# Fitting a nanobody to a glyoxalase-like protein

A tryptophan sits on a strand of this glyoxalase-like domain-containing protein, just beyond a short loop and a helix that mixes charged and greasy side chains. Together they form the site our nanobody addresses. Nothing here is measured: every structure and outcome is a prediction.

Target sequence: MALPMISLEAVNVEASDPAALAQFWATVTGGRAVIHGDTAFLPEARPGGFAMFFQPRSGPRPERTSMHLDLTVPWGSRTAEVDRLVLLGATWRWDVLDEYPHVQWSTLSDPEGNLFCVAEHPPTVGS

Starting nanobody: QVQLVESGGGLVQAGGSLRLSCAASGSGFSDYVMGWYRQAPGKERELVAAISPSGGSAYYADSVKGRFTISRDNAKNTVYLQMNSLKPEDTAVYYCAAKPRTERKYYWGQGTQVTVSS

In silico complex, binder last:
């Protein structure tokens, strides 16, 4: 079977302030947001990364969402990165530590309350 | 519910040094990300430096990298900004800021004036 032709183009985010939210995420990823009218586009900052598109929300913020970003950092870097993100405007929500053998993470919200996770994976033990 | 008091500002000649201090009262200092902001006349307040709760990580604005050093002493509930090689462009009111990890809200000091003469 041939591989599927589909690929991820961008993660789309509805925002009350697309330009401001795009700037937060640009600083998180090391990218540069492009503002166009009431929308913003954040290209991937490095090969194999992801892009984001920010557009105005036309109604009330949903009470609950069913999807969020799972981001990763090198093992041992989670706490320092969370502190950087909080300084940039994120809010820490909770940690999940020592509960799973292959991952631990922090859950945060961005400045508009969108949840995301910053995960780190212990190195595998060699045989 | 945290109160921040800055000190150490003043007048200094270009090329000189100052050390700012920020004493915190109230609980929870060791859980706060601490930062220094500055605001020059007619300009927006800008982040200068920030430090993690443990003091293990720091952020610096490009305009001050290599010249300014942020540090904290959690036993004394104090954060510092060592400012070296000062330039007239560093003239501003410097504010200490605290952001609890669990809140969007910032707590601010009243500011301390730094004036760098040429």
């Amino acid at each position: 079977m041939a591989l599927p032709m589909i690929s991820l183009e961008a993660v789309n985010v509805e925002a009350s302030d697309p330009a401001a939210l795009a700037q937060f995420w640009a600083t998180v990823t090391g990218g540069r947001a492009v503002i166009h009218g009431d929308t913003a586009f954040l290209p991937e900052a490095r090969p194999g990364g992801f892009a984001m598109f920010f557009q105005p929300r036309s109604g009330p913020r949903p009470e609950r969402t069913s999807m969020h970003l799972d981001l990763t950092v090198p093992w041992g870097s989670r706490t320092a990165e969370v502190d950087r993100l909080v300084l940039l405007g994120a809010t820490w929500r909770w940690d999940v530590l020592d509960e799973y053998p292959h991952v631990q993470w922090s859950t945060l919200s961005d400045p508009e309350g969108n949840l995301f996770c910053v995960a780190e994976h212990p190195p595998t033990v060699g045989s | 519910q945290v109160q921040l008091v800055e000190s150490g500002g003043g007048l200094v000649q270009a090329g000189g040094s100052l050390r700012l201090s920020c004493a915190a009262s109230g609980s929870g200092f060791s859980d706060y990300v601490m930062g220094w902001y500055r605001q020059a006349p007619g300009k927006e307040r800008e982040l200068v430096a920030a430090i993690s709760p443990s003091g293990g990580s720091a952020y610096y604005a490009d305009s001050v990298k290599g010249r300014f050093t942020i540090s904290r002493d959690n036993a004394k509930n104090t954060v510092y900004l060592q400012m070296n090689s000062l330039k007239p462009e560093d003239t501003a009111v410097y504010y200490c800021a605290a952001k609890p990890r669990t809140e969007r809200k910032y707590y601010w000091g009243q500011g301390t004036q730094v004036t760098v003469s040429s």

Numbering runs sequentially along each chain, without an antibody scheme. At the start, the nanobody's Val33, Leu47, Ala50 and Ser52 cover Asp83, Val86 and Leu87 of the target helix. In CDR3, its third binding loop, Lys99, Arg101 and Tyr106 hydrogen-bond to the target backbone, while Arg101 and Thr102 lean on that tryptophan, Trp92. Each mutant is made from, and compared with, the best design so far: the template.

1. What does Arg104Pro do in CDR3? Computed binding goes up, and the mutant becomes the template. The arginine grazes target Thr91 and the stretch from Asp110 to Gly113, whereas proline only brushes Thr91. No contact is gained, so the benefit may come from a stiffer loop.

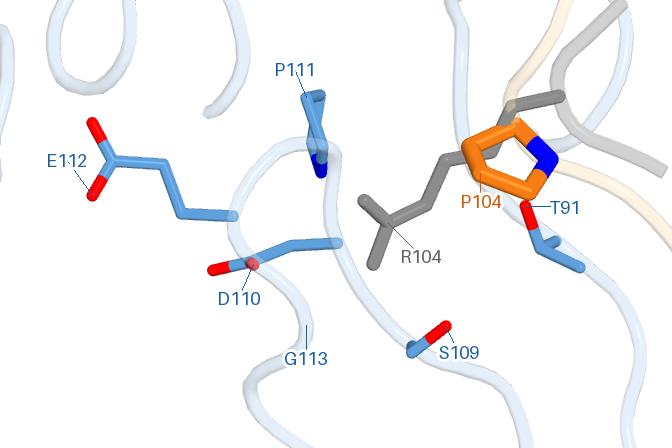
Arg104Pro, with the old side chain in gray, the new one in orange, and target Thr91 and Ser109 to Gly113 in blue. Here and below, any dashes link polar atoms that lie close in one sampled model; the text goes by what most predictions agree on, which may be fewer bonds.

2. How about Ala58Val in CDR2 with Thr102Ser in CDR3? The pair brings a predicted gain and is carried forward. Valine just reaches target Leu87, where alanine has no lasting contact, and serine rests against Trp92 as threonine does. Neither substitution can be credited alone.

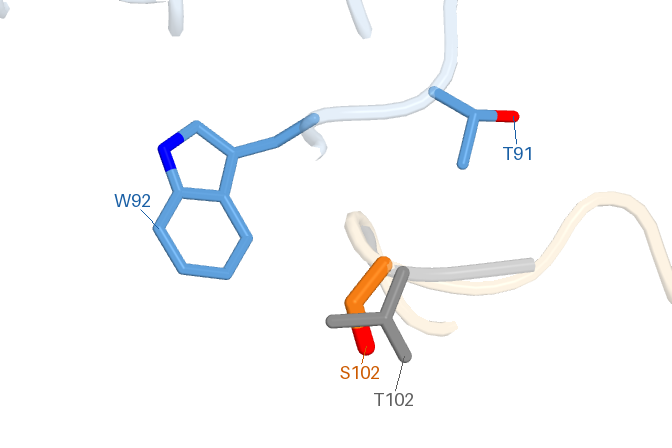
Thr102Ser beside target Thr91 and Trp92.

3. What happens with Ser52Asp in CDR2? Computed binding goes down sharply, so the template stays. Ser52 hydrogen-bonds to target Asp83 and nestles against it and Leu87, while the mutant cannot be placed reliably. A likely cause is repulsion between two neighboring carboxylates.

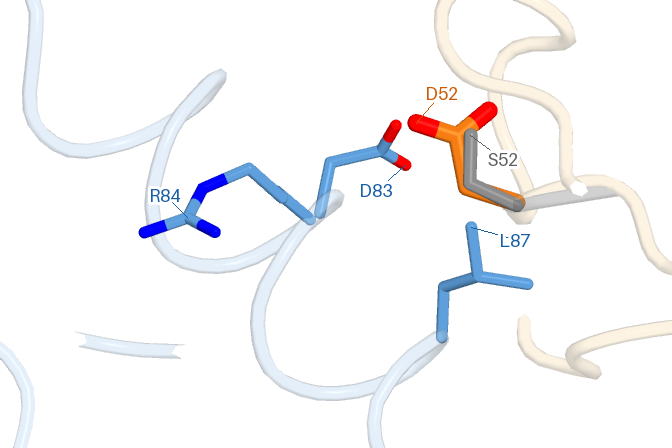
Ser52Asp laid onto the template's pose, with target Asp83, Arg84 and Leu87.

4. Does Gly56Leu, also in CDR2, make a difference? It comes out ahead in the prediction and joins the template. Glycine and leucine both merely skim target Asp83, so the contacts leave this gain unexplained.

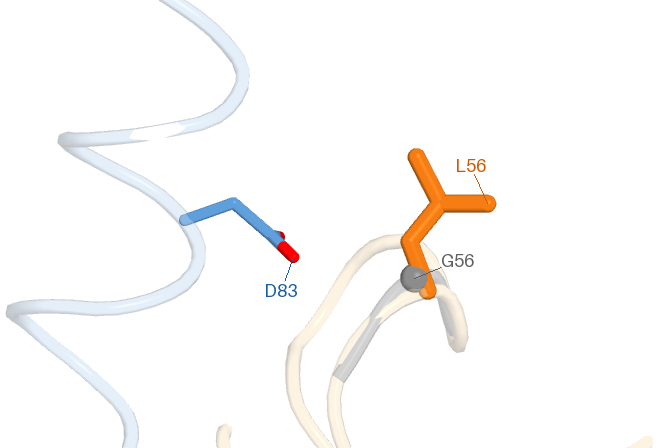
Gly56Leu near target Asp83.

5. What follows from Arg101Met in CDR3? Computed binding holds about level, and the template keeps arginine. Both residues lie against target Val86 and Trp92 and make a backbone-to-backbone hydrogen bond with Trp92. In this pose, a long side chain seems to serve with or without a charge.

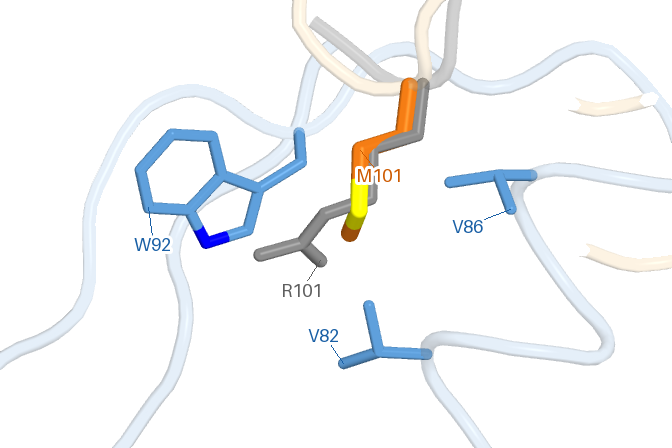
Arg101Met with target Val82, Val86 and Trp92.

6. How do Ser52Gly in CDR2 and Glu103Lys in CDR3 fare? The predicted loss is large, and both are dropped. Glycine lacks the hydroxyl that bonds to target Asp83. Nanobody Pro53 also leaves Val86 and Lys99 loses a bond to Thr91, though Ala50 gains contact with Leu87. Position 103 only brushes target Thr91 either way, which points toward the missing serine without proving it responsible.

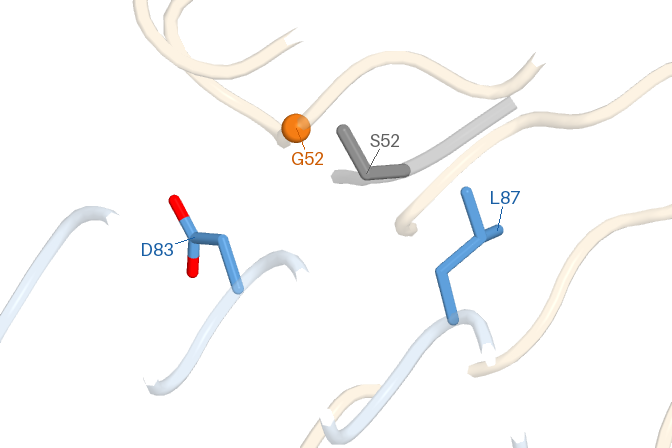
Ser52Gly facing target Asp83 and Leu87.

7. And Ser52Asp alongside its neighbor Ile51Val? This mutant falls far behind in the prediction and is set aside. Position 51 hardly meets target Leu87 in either form. Asp52 sits close to the like-charged target Asp83, while nanobody Ser54 loses its hydrogen bonds to that residue and Pro53 parts from Val86. Repulsion again seems likely, despite a new salt bridge from Arg101 to Asp83.

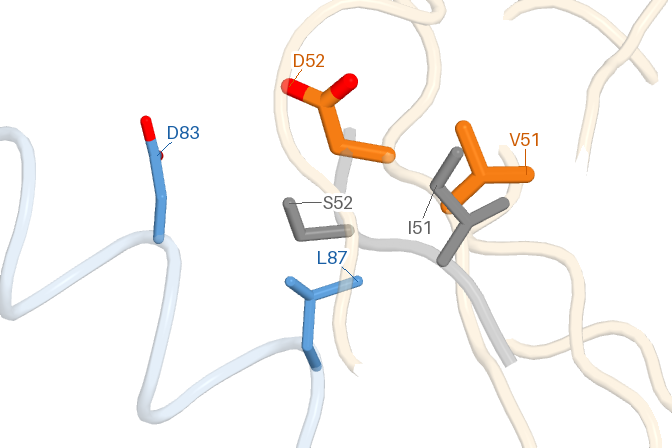
Ser52Asp and Ile51Val with target Asp83 and Leu87.

8. What comes of Ile51Trp, Ser52Lys and Ser54Arg in CDR2, plus Ser102Ile in CDR3? Computed binding drops steeply, and none is kept. In the template, Ser52 and Ser54 bond to target Asp83 and Ser102 touches Trp92; the mutant has no dependable pose. Positive charges might seem to suit an aspartate, but these bulky residues may simply not fit.

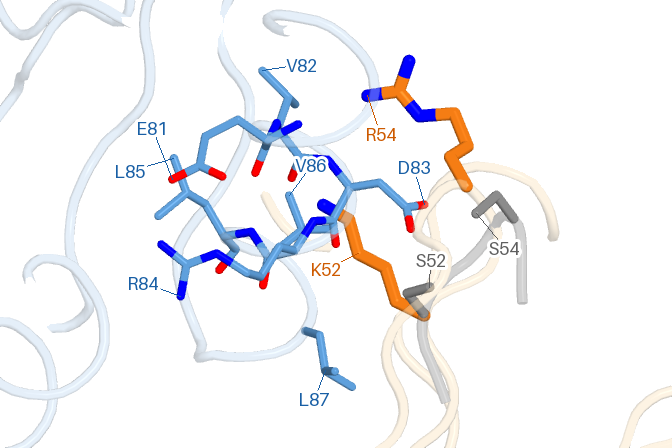
Ser52Lys and Ser54Arg laid onto the template's pose, along target Glu81 to Leu87.

9. What if the reversions Leu56Gly and Val58Ala accompany Pro104Ile and Tyr106Phe in CDR3? The result is a large predicted loss, leaving the template unchanged. The nanobody shifts, and Ser52 lets go of target Asp83 and Leu87. In exchange, its Val33 meets Asp83, Leu47 meets Arg84, and Tyr37 bonds to the Leu87 backbone. Phe106 settles against target Leu87 and Gly89, where the template's tyrosine has no steady partner. These mixed changes single out no culprit.

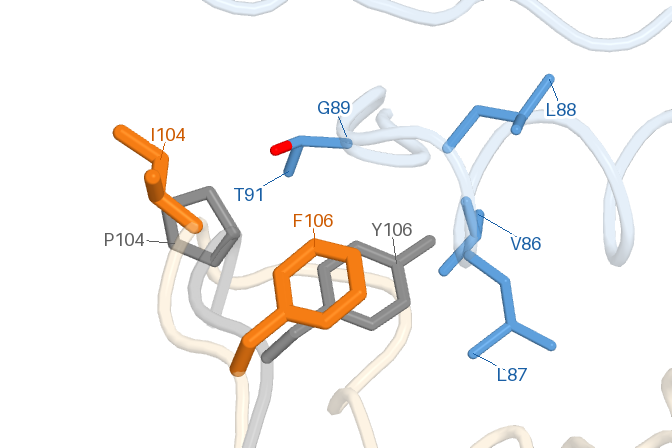
Tyr106Phe and Pro104Ile, with the old binder laid onto the new pose, near target Val86 to Gly89 and Thr91.

10. Where do Leu56Arg in CDR2 and Arg101Leu in CDR3 lead? Computed binding goes far down, and both are discarded. The template's Leu56 only skims target Asp83, while Arg101 holds Val86 and Trp92; no trustworthy pose emerges for the mutant. Since methionine is tolerated at 101, lost charge there is an unlikely explanation. Leucine's branched shape or the new Arg56 could be responsible.

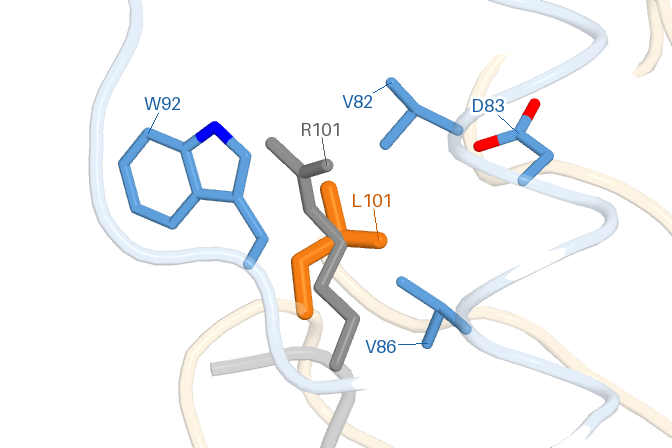
Arg101Leu with target Val82, Asp83, Val86 and Trp92.

11. What if Leu56Gly, Val58Ala and Pro104Ile come with Pro100Ile in CDR3? This set comes out ahead in the prediction and becomes the template. Ile100 lightly touches target Val86, where proline has no steady contact, and Ile104 still brushes Thr91. Gly56 loses touch with Asp83, and Ala58 grazes Ala80 instead of Leu87. The pose shifts, giving nanobody Val33, Tyr37 and Leu47 the same new contacts as in mutant 9, while Ser52 releases Asp83 and Val33 leaves Val86. The two mutants differ only at 100 and 106, so their contrast traces to Ile100, the retained Tyr106, or both. That tyrosine now hydrogen-bonds to the target backbone at Leu87 and Gly89, which a phenylalanine side chain cannot do.

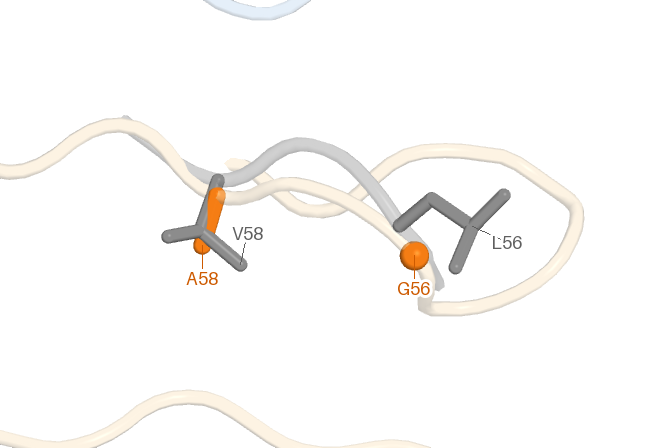
Val58Ala and Leu56Gly, with the old binder laid onto the new pose and no target residue close enough to draw.

12. How does Val33Asn in CDR1 play out? It brings a heavy predicted loss, so valine stays. Valine presses against target Asp83 and Leu87, but asparagine keeps only Leu87. The nanobody moves, losing the Tyr37 hydrogen bond and Leu47's hold on Arg84 and Leu87. Its Ala50 and Tyr59 find new contacts, but its Glu44 lands near the like-charged target Asp17. A polar amide probably suits this greasy spot poorly.

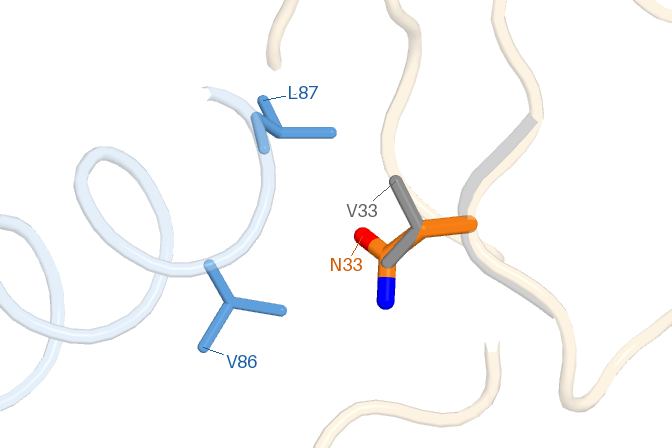
Val33Asn, with the old binder laid onto the new pose, beside target Val86 and Leu87.

13. And Val33Leu at the same position? It finishes far behind in the prediction and is not kept. Leucine retains target Asp83 and Leu87 and adds Val86. Nanobody Tyr106 gains a bond to the Val86 backbone, but Arg101 loses its contact with that residue. The larger side chain may crowd the interface, suggesting that size matters here as well as greasiness.

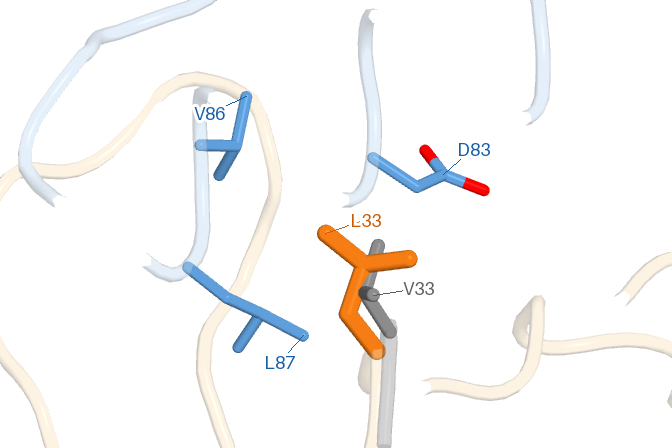
Val33Leu with target Asp83, Val86 and Leu87.

14. What is the effect of Tyr59Gln in CDR2? Computed binding goes down, and tyrosine remains. The tyrosine lies against target Arg84; glutamine keeps that contact, touches Ala80, and hydrogen-bonds to Glu81 and the Ala80 backbone. Perhaps an aromatic face against arginine is worth more than polar bonds that compete with water.

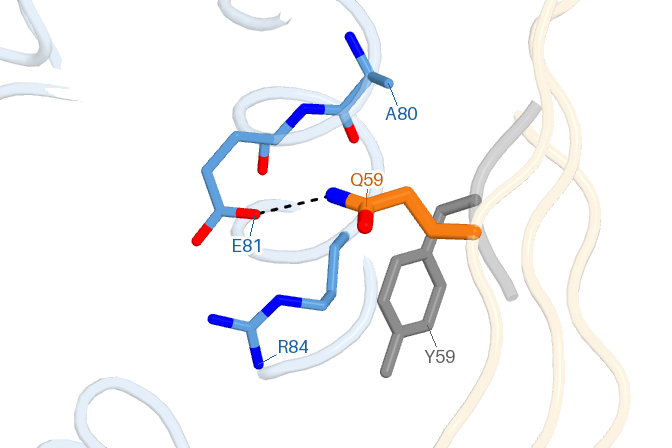
Tyr59Gln among target Ala80, Glu81 and Arg84.

15. Does Ile104Gln in CDR3 change anything? The prediction is roughly a tie, and the template keeps isoleucine. Either side chain only grazes target Thr91, consistent with a position at the rim of the interface.

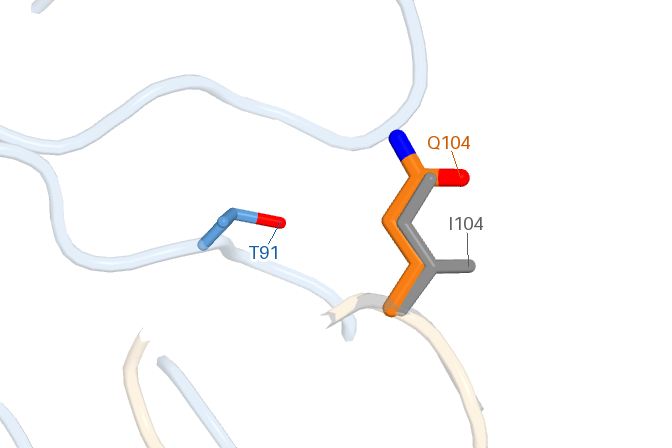
Ile104Gln next to target Thr91.

16. What about Ser57Gln in CDR2 with Tyr106Arg in CDR3? The pair gives a predicted loss and is dropped. Glutamine rests on target Thr79, which serine only skims. Arginine keeps tyrosine's bond to the Leu87 backbone, but loses the one to Gly89 and the snug fit against Leu87. Losing tyrosine is the likelier cause, though it is not tested alone.

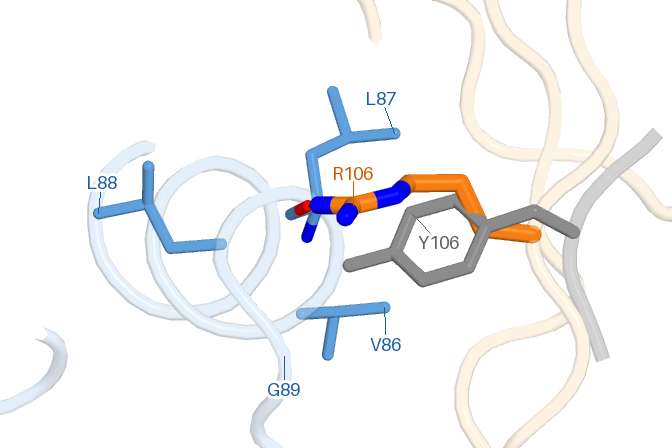
Tyr106Arg beside target Val86, Leu87, Leu88 and Gly89.

The best design overall is mutant 11, which comes out far ahead of the start in the prediction and has a confidently modelled interface. With positions 56 and 58 reverted, its net substitutions are Pro100Ile, Thr102Ser and Arg104Ile.

Final nanobody: QVQLVESGGGLVQAGGSLRLSCAASGSGFSDYVMGWYRQAPGKERELVAAISPSGGSAYYADSVKGRFTISRDNAKNTVYLQMNSLKPEDTAVYYCAAKIRSEIKYYWGQGTQVTVSS

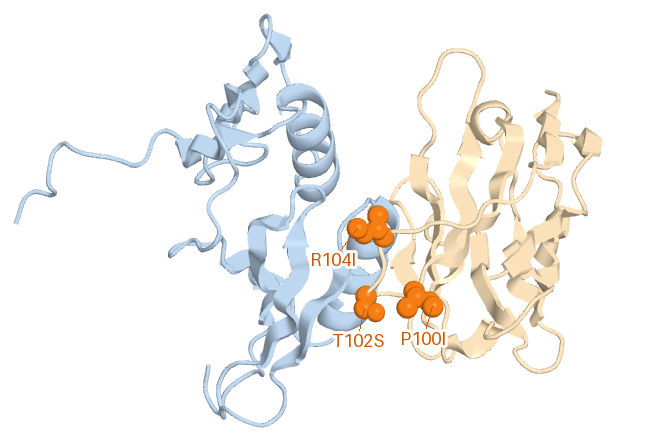
The final complex, with the target in pale blue, the nanobody in pale orange, and side chains that differ from the start as orange spheres.

What does this target want from a binder? The predictions favor a nonpolar cover for target Leu87, built from a compact valine at nanobody position 33, framework Leu47 and the ring of Tyr106. They favor hydrogen bonds to the backbone where the target helix ends, supplied by Tyr37, Lys99 and Tyr106, and an aromatic Tyr59 against target Arg84. At target Trp92, they favor a small residue at 102 and a long, unbranched one at 101, where the final design's arginine also forms a salt bridge with Asp83.

Position 104 appears forgiving, taking isoleucine or glutamine about equally. The predictions argue against an acid at 52 facing target Asp83, a polar or larger residue at 33, and glutamine at 59. More tentatively, since these substitutions come in groups, they also disfavor glycine at 52, bulky residues around it, and replacing Tyr106.